# Substitutions in a minibinder against a jacalin-type lectin domain protein

The target is a jacalin-type lectin domain-containing protein from Sclerotiniaceae.

Target sequence: MAPTAWWYTPVGGMGGEPFQHLRVHDPVSKIEVWAIHESNFPFRGIRLTHVSGAQSPLIGKDDGDLSSFTIAYGERVTNITQYRKDSVPAGFRIVTDKGRSFTGGDATSSSYGEGVHGGFIVAVIGRFGWEFDRFSFGMLDDLQSCLVDMNYVMMPRGGVSDVSVVRVTKDNKEGARDASVNIGEAVSISSSVTTSKTWGESLGISVSVSGKVFGIGADASTDYTYSEERSESSSYSVTKTTDISASMQVPPGKKYLITALYYKGTFDVEFRPKYTFVTKTGFRANFPEDAAQPVSGVASGNMIITTNDITNMSPSQISQLISPSTKIGDQSTSEAGFGNELTRELPDSSWRALNSVEEVGVPADDQ

Starting binder: MKSLIIILVKDNFEEKEYKKVIDEIDKFVDKETEKLSKKYKIIQPGVKIDPDPKEKKLYVEIKITYKE

Here is the predicted structure of the unmutated complex.
Amino acid sequence: MAPTAWWYTPVGGMGGEPFQHLRVHDPVSKIEVWAIHESNFPFRGIRLTHVSGAQSPLIGKDDGDLSSFTIAYGERVTNITQYRKDSVPAGFRIVTDKGRSFTGGDATSSSYGEGVHGGFIVAVIGRFGWEFDRFSFGMLDDLQSCLVDMNYVMMPRGGVSDVSVVRVTKDNKEGARDASVNIGEAVSISSSVTTSKTWGESLGISVSVSGKVFGIGADASTDYTYSEERSESSSYSVTKTTDISASMQVPPGKKYLITALYYKGTFDVEFRPKYTFVTKTGFRANFPEDAAQPVSGVASGNMIITTNDITNMSPSQISQLISPSTKIGDQSTSEAGFGNELTRELPDSSWRALNSVEEVGVPADDQ
Amino acid sequence: MKSLIIILVKDNFEEKEYKKVIDEIDKFVDKETEKLSKKYKIIQPGVKIDPDPKEKKLYVEIKITYKE
Repeated sequence: MAPTAWWYTPVGGMGGEPFQHLRVHDPVSKIEVWAIHESNFPFRGIRLTHVSGAQSPLIGKDDGDLSSFTIAYGERVTNITQYRKDSVPAGFRIVTDKGRSFTGGDATSSSYGEGVHGGFIVAVIGRFGWEFDRFSFGMLDDLQSCLVDMNYVMMPRGGVSDVSVVRVTKDNKEGARDASVNIGEAVSISSSVTTSKTWGESLGISVSVSGKVFGIGADASTDYTYSEERSESSSYSVTKTTDISASMQVPPGKKYLITALYYKGTFDVEFRPKYTFVTKTGFRANFPEDAAQPVSGVASGNMIITTNDITNMSPSQISQLISPSTKIGDQSTSEAGFGNELTRELPDSSWRALNSVEEVGVPADDQ
Repeated sequence: MKSLIIILVKDNFEEKEYKKVIDEIDKFVDKETEKLSKKYKIIQPGVKIDPDPKEKKLYVEIKITYKE
């Protein structure tokens, strides 16, 4: 089964010299067109700028009027119409999922559509001599899913925003051996992610997000992975609960007061998401990092344990240890006949035909 | 509406050959389109380019859409 990457629409003559500009991992973000309107050859030249900032050479000529169109990162092309004049390219029209449109060159009465597939322009291809003889956009293949990897601008770290105190006494005065005592509290860690992209809304694809969050003081980290199987989500939140506990021994003949301090922190940092678009056949387009986005959440710190020997303490002395005024630790911290016959003349011996079929489609809009 | 789908593989493919290979594909598609146009109205040809650099192969899917 062959993997699938990108499509183009081959229409026009074989004059001139071939050109190809392809960046399958770097969608187009700006199209510049030179045109001489209402001339015999209105479409003069084109230059592309990609999301990464990479720029194509000028393809064609830079004579005539310059116009341009910017495609936002994540804005998808939904329609491409190619226009012809006397059987040569004359112009094109692009429509996006944000209702924006652009016409380069001239819109003429002779036209055909290009397949838009995944909606990302990753190439231009065709032939140019004195004028364009062939011209097509290259489109990334149909999409299945989008993988988002968190790429933190700085390591997320919590600050102290809350302190919890748990106290336990364990009386082993009459014991012959060490006695165990456990101290524990469940701590919830949560985060939320908001992105500016609506990757699933127009094409029904799933989005999966992964990353890491670090605890207070950089001594702890918590991994999380969140998958959104819904076709339209561009934001999510995740909560992970972690039990924090400690165990200690109380010697024979002793009574201990054990105080545990838990502290929680919040974080508010930025990340630059990295998107991988997976096509329906499994090809992975690894697009450039997006702009910095906020991410926030709650992280827990370590448990701090303080032990007091209260074997011989008076009730008043013990009360002082428990009292709110007592210091308790660090706060920081037909037609039949369609055949599979391979009678077609192949380009040369280095080409092989793997399959040749004819499909009968359900009547649809003239697409 | 109907589609003719042809799947081709070019062995020993390297990126430096792209321009030559696209010419070969375009000529092949033009020939197949011309054959179909004798009986049918051609709506749209489409070509999918799918290289495998590790195996040095190029997989090509040609889809020609037509109607009576």

All structures and outcomes described here were computed rather than measured.

## Round 1: I49Y

With I49Y, the binder was predicted to bind much worse. On its second strand, I49 had made backbone hydrogen bonds with target W6 and packed against W6 and Y8. The variant could not be placed reliably, suggesting that tyrosine was too bulky or polar for this aromatic patch.

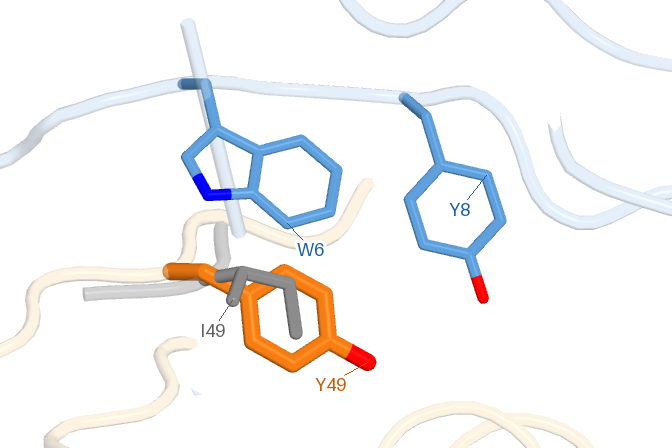
I49Y beside target W6 and Y8, with the old side chain gray, the new one orange and target residues blue. These views use one predicted model apiece and draw its polar contacts as dashes; a bond that most other predictions lack is treated as absent in the text.

## Round 2: S3R

Predicted binding was worse with S3R, on the first strand. Arginine kept serine's backbone pairing with target E359, added a salt bridge to it, and reached target V362 and D366. These gains left the decline unexplained.

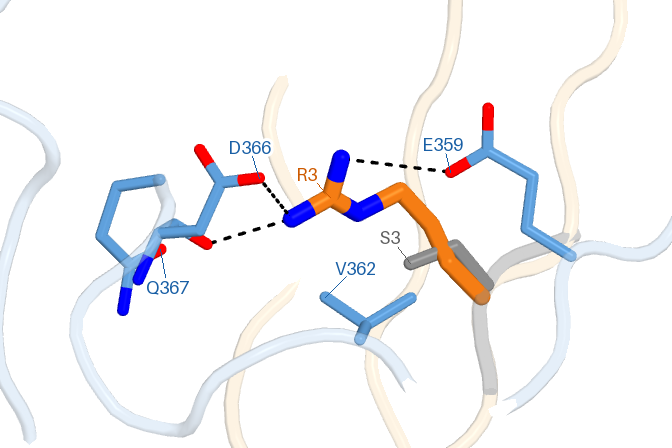
S3R with target E359, V362, D366 and Q367.

## Round 3: V47L

V47L made predicted binding far worse. Like valine, leucine paired with the backbone of target Y8 and packed against Y8 and P10. However, binder V29 and P45 lost contact with target P10 and V11, respectively, and binder D30 lost its salt bridge to target R134. The longer side chain may have nudged the neighboring helix and strand out of position.

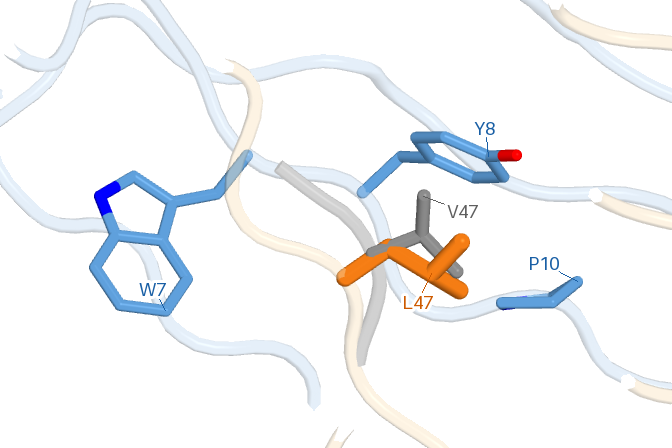
V47L with target W7, Y8 and P10.

## Round 4: M1S/I7A/I49F

The M1S/I7A/I49F variant was expected to bind much worse. Binder position 1 lost its backbone pairing with target G361, and position 7 its pairing with L354 and N355. F49 retained isoleucine's contacts with target W6 and Y8. Its ring may have fitted poorly, as proposed for tyrosine, but the three effects could not be separated.

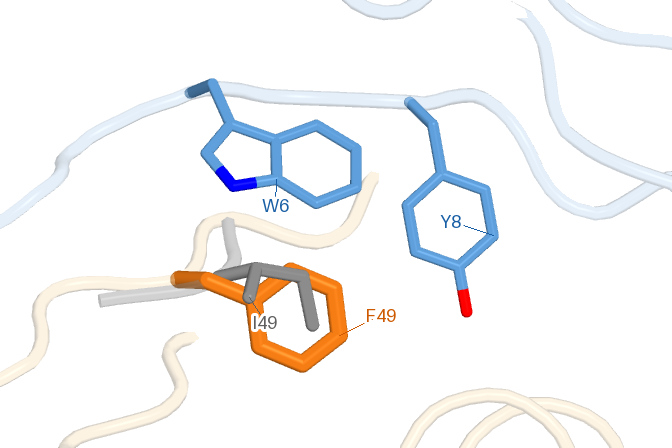
I49F with target W6 and Y8.

## Round 5: I25Y

I25Y, in the helix, was predicted to bind far worse. Tyrosine kept isoleucine's contact with target W351 and also reached Y8. Meanwhile, binder V21 left target W351, and binder I22 left target Y8 and I125. The large ring probably displaced its hydrophobic neighbors.

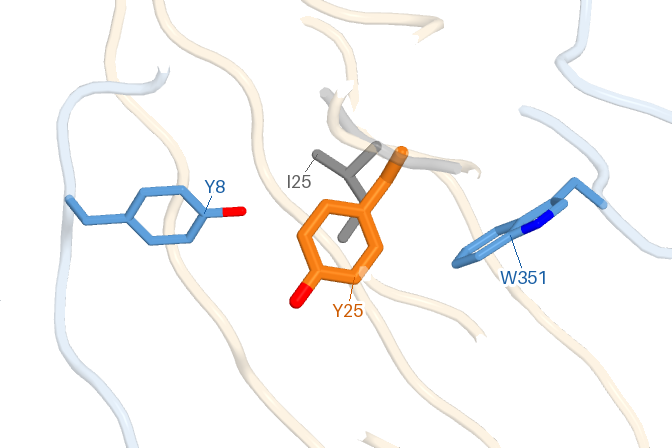
I25Y with target Y8 and W351.

## Round 6: L4K/D30R/V47S

Modelled binding was much worse for L4K/D30R/V47S, and no reliable complex emerged. Binder L4 had only grazed the target, but D30 had formed a salt bridge with target R134, which arginine would tend to repel. Serine would also offer less nonpolar surface than V47 to target Y8 and P10. Either could have contributed.

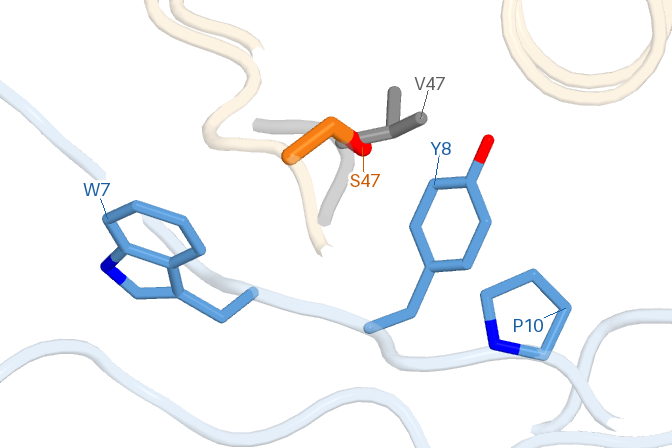
V47S with target W7, Y8 and P10.

## Round 7: L4Y/E32W

L4Y/E32W was predicted to bind far worse, with its placement left uncertain. Binder L4 had lain loosely beside target R344 and S356–E358, while E32 in the helix had formed a salt bridge with R344. Losing that charge, or accommodating two large rings, may have been costly.

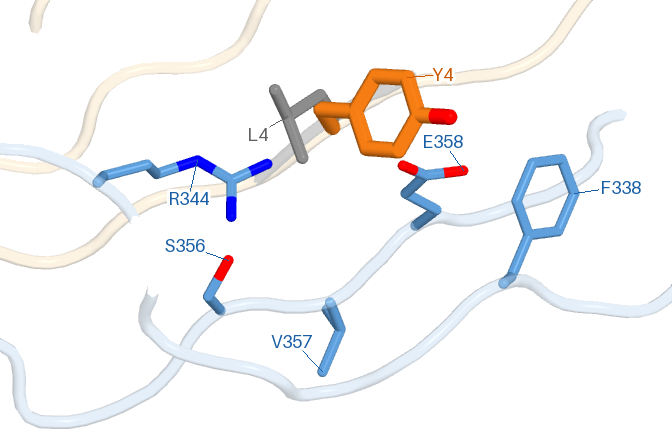
L4Y, with the variant overlaid on the earlier design's pose, near target F338, R344, S356, V357 and E358.

## Round 8: Y18F/D50N/K67E

Y18F/D50N/K67E was predicted to bind better and became the parent sequence. In the helix, Y18 had only brushed target W6 and Q20, whereas F18 packed against both, perhaps because a ring without a hydroxyl could settle closer. N50 kept aspartate's contact with target P3, and neither residue at binder position 67 engaged the target steadily. No single substitution could be credited.

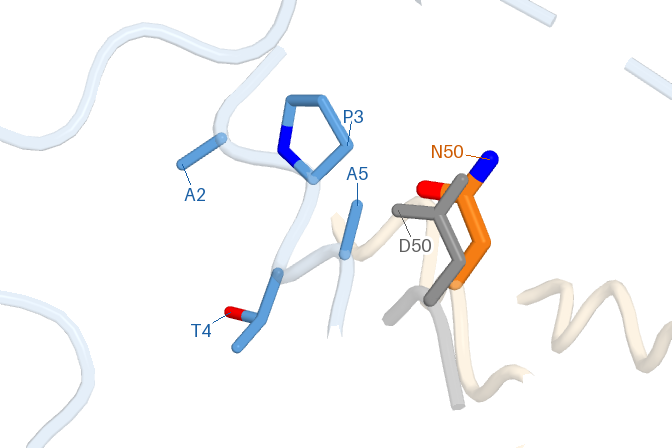
D50N with target A2, P3, T4 and A5.

## Round 9: L4I/P51V

Predicted binding was better again with L4I/P51V, which was carried forward. I4 only skimmed target R344, where leucine had packed. On the second strand, P51 had rested against target T4, while V51 packed against target M1. Binder E15 and P53 gained contacts with target M1 and P3, respectively. Unlike proline, valine has a backbone NH, so it may have helped extend the strand pairing, although it was not tested alone.

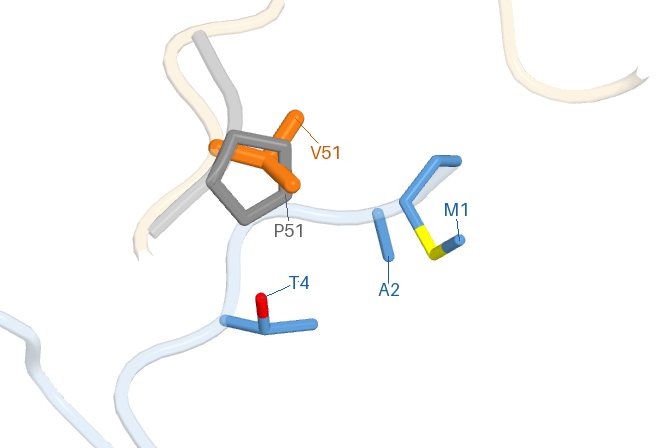
P51V with target M1, A2 and T4.

## Round 10: I7E

I7E was predicted to bind better and joined the parent sequence. Isoleucine had paired with the backbone of target L354 and N355 and packed against L354. Glutamate made no lasting target contact, while binder P53 gained one with target A2. The contacts did not readily explain the improvement, but implied that this first-strand pairing was dispensable.

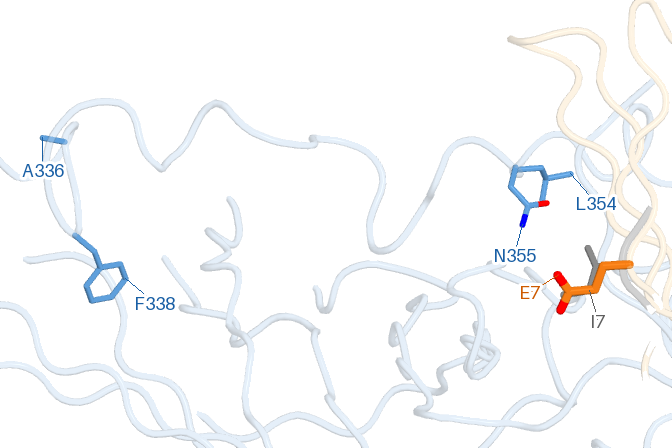
I7E with target A336, F338, L354 and N355.

## Round 11: E15Q/D30K/P45L

E15Q/D30K/P45L was expected to bind much worse than the parent sequence. Q15 lost glutamate's packing and hydrogen bond with target M1, and K30 gave up the salt bridge to target R134. Binder P45 had fitted against target T9, P10 and V11. Leucine hydrogen-bonded to T9 through its backbone but packed only against P10, and neighboring binder Q44 lost target G113 and E114. Any of these losses could have mattered.

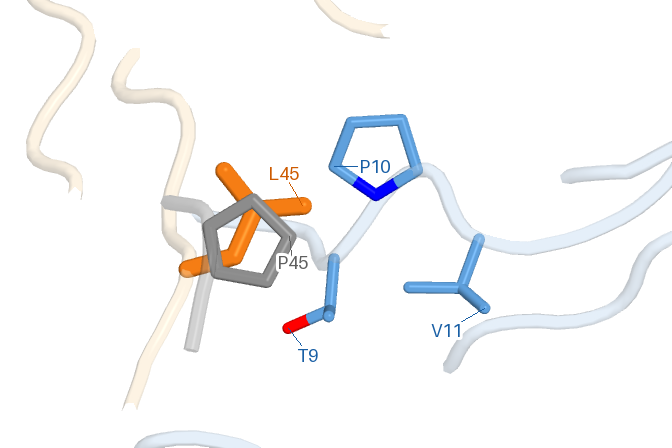
P45L with target T9, P10 and V11, the old binder overlaid on the new pose.

## Round 12: F18N/K19H/D23Y

F18N/K19H/D23Y left predicted binding about the same, and the parent sequence stayed. In the helix, N18 traded packing against target M1, W6 and Q20 for a hydrogen bond to Q20, and position 19 shifted from target Q20 to P18. Y23 kept aspartate's contact with target M14 but lost the salt bridge to R127. This stretch appeared tolerant, though gains and losses may have cancelled.

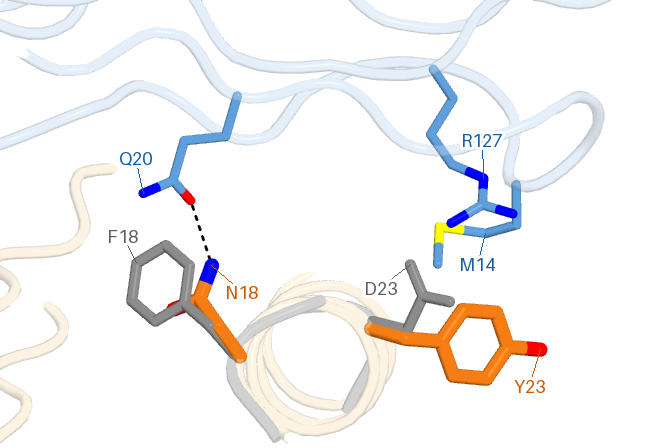
F18N and D23Y with target M14, Q20 and R127, the old binder overlaid on the new pose.

## Round 13: F13M/K48R/E61A

Modelled binding was essentially unchanged by F13M/K48R/E61A, which was not retained. Binder loop position 13 still touched target M1. R48 kept lysine's packing on target W7 and reached T281, but contacted D141 without the former salt bridge. On the third strand, A61 largely lost glutamate's contact with target W7. The additions may have offset the losses.

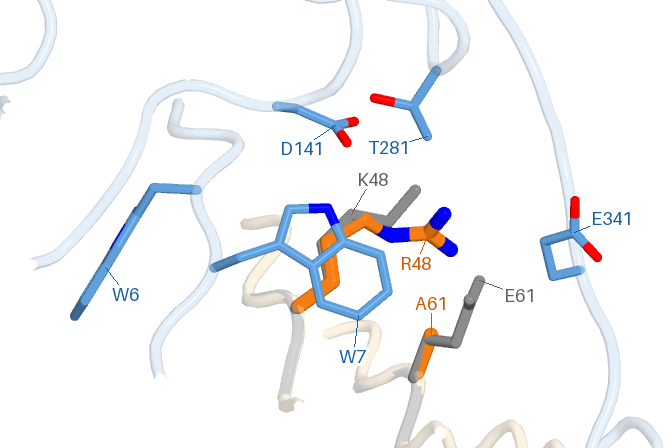
K48R and E61A with target W6, W7, D141, T281 and E341, the old binder overlaid on the new pose.

## Round 14: E15F/P45Y

With E15F/P45Y, predicted binding was far worse. F15 lost glutamate's hold on target M1. Y45 packed and hydrogen-bonded with target T9 and P10 but lost proline's contact with V11, and binder Q44 again left target G113 and E114. The resemblance to round 11 suggested that E15, P45 or both mattered.

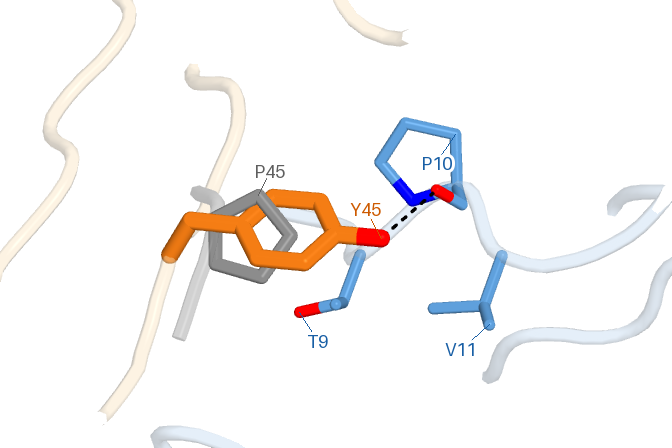
P45Y with target T9, P10 and V11, the old binder overlaid on the new pose.

## What the predictions favor

The best design was the round 10 parent sequence, carrying L4I/I7E/Y18F/D50N/P51V/K67E. It was predicted to bind far better than the start, with a confidently modelled interface.

Final binder: MKSIIIELVKDNFEEKEFKKVIDEIDKFVDKETEKLSKKYKIIQPGVKINVDPKEKKLYVEIKITYEE

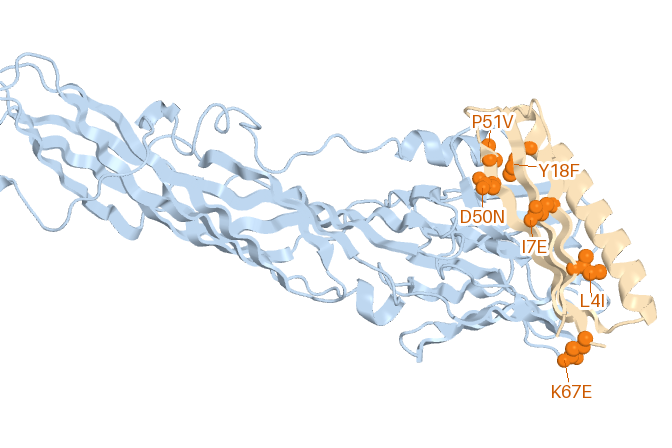
The final complex, with the target pale blue, the binder pale orange and side chains that differ from the start as orange spheres.

The predictions favor a binder strand paired with the target's N-terminal strand, with binder V47, I49 and V51 opposite target Y8, W6 and T4. Branched aliphatic side chains suit these positions. The helix lies alongside, with hydrophobic I22 against target Y8 and I125 and acidic D26 and D30 facing target R134. Binder E15 at target M1 and P45 at target T9–V11 appear worth keeping, although they were only changed together.

Binder positions 13, 18, 19, 23, 48 and 61 appear more permissive. The initial contacts with target R344–G361 were absent from the final interface and seem unnecessary. The predictions argue against leucine at binder position 47 and tyrosine at 25 or 49 and, less directly, against serine at 47, phenylalanine at 49 or a positive charge at 30.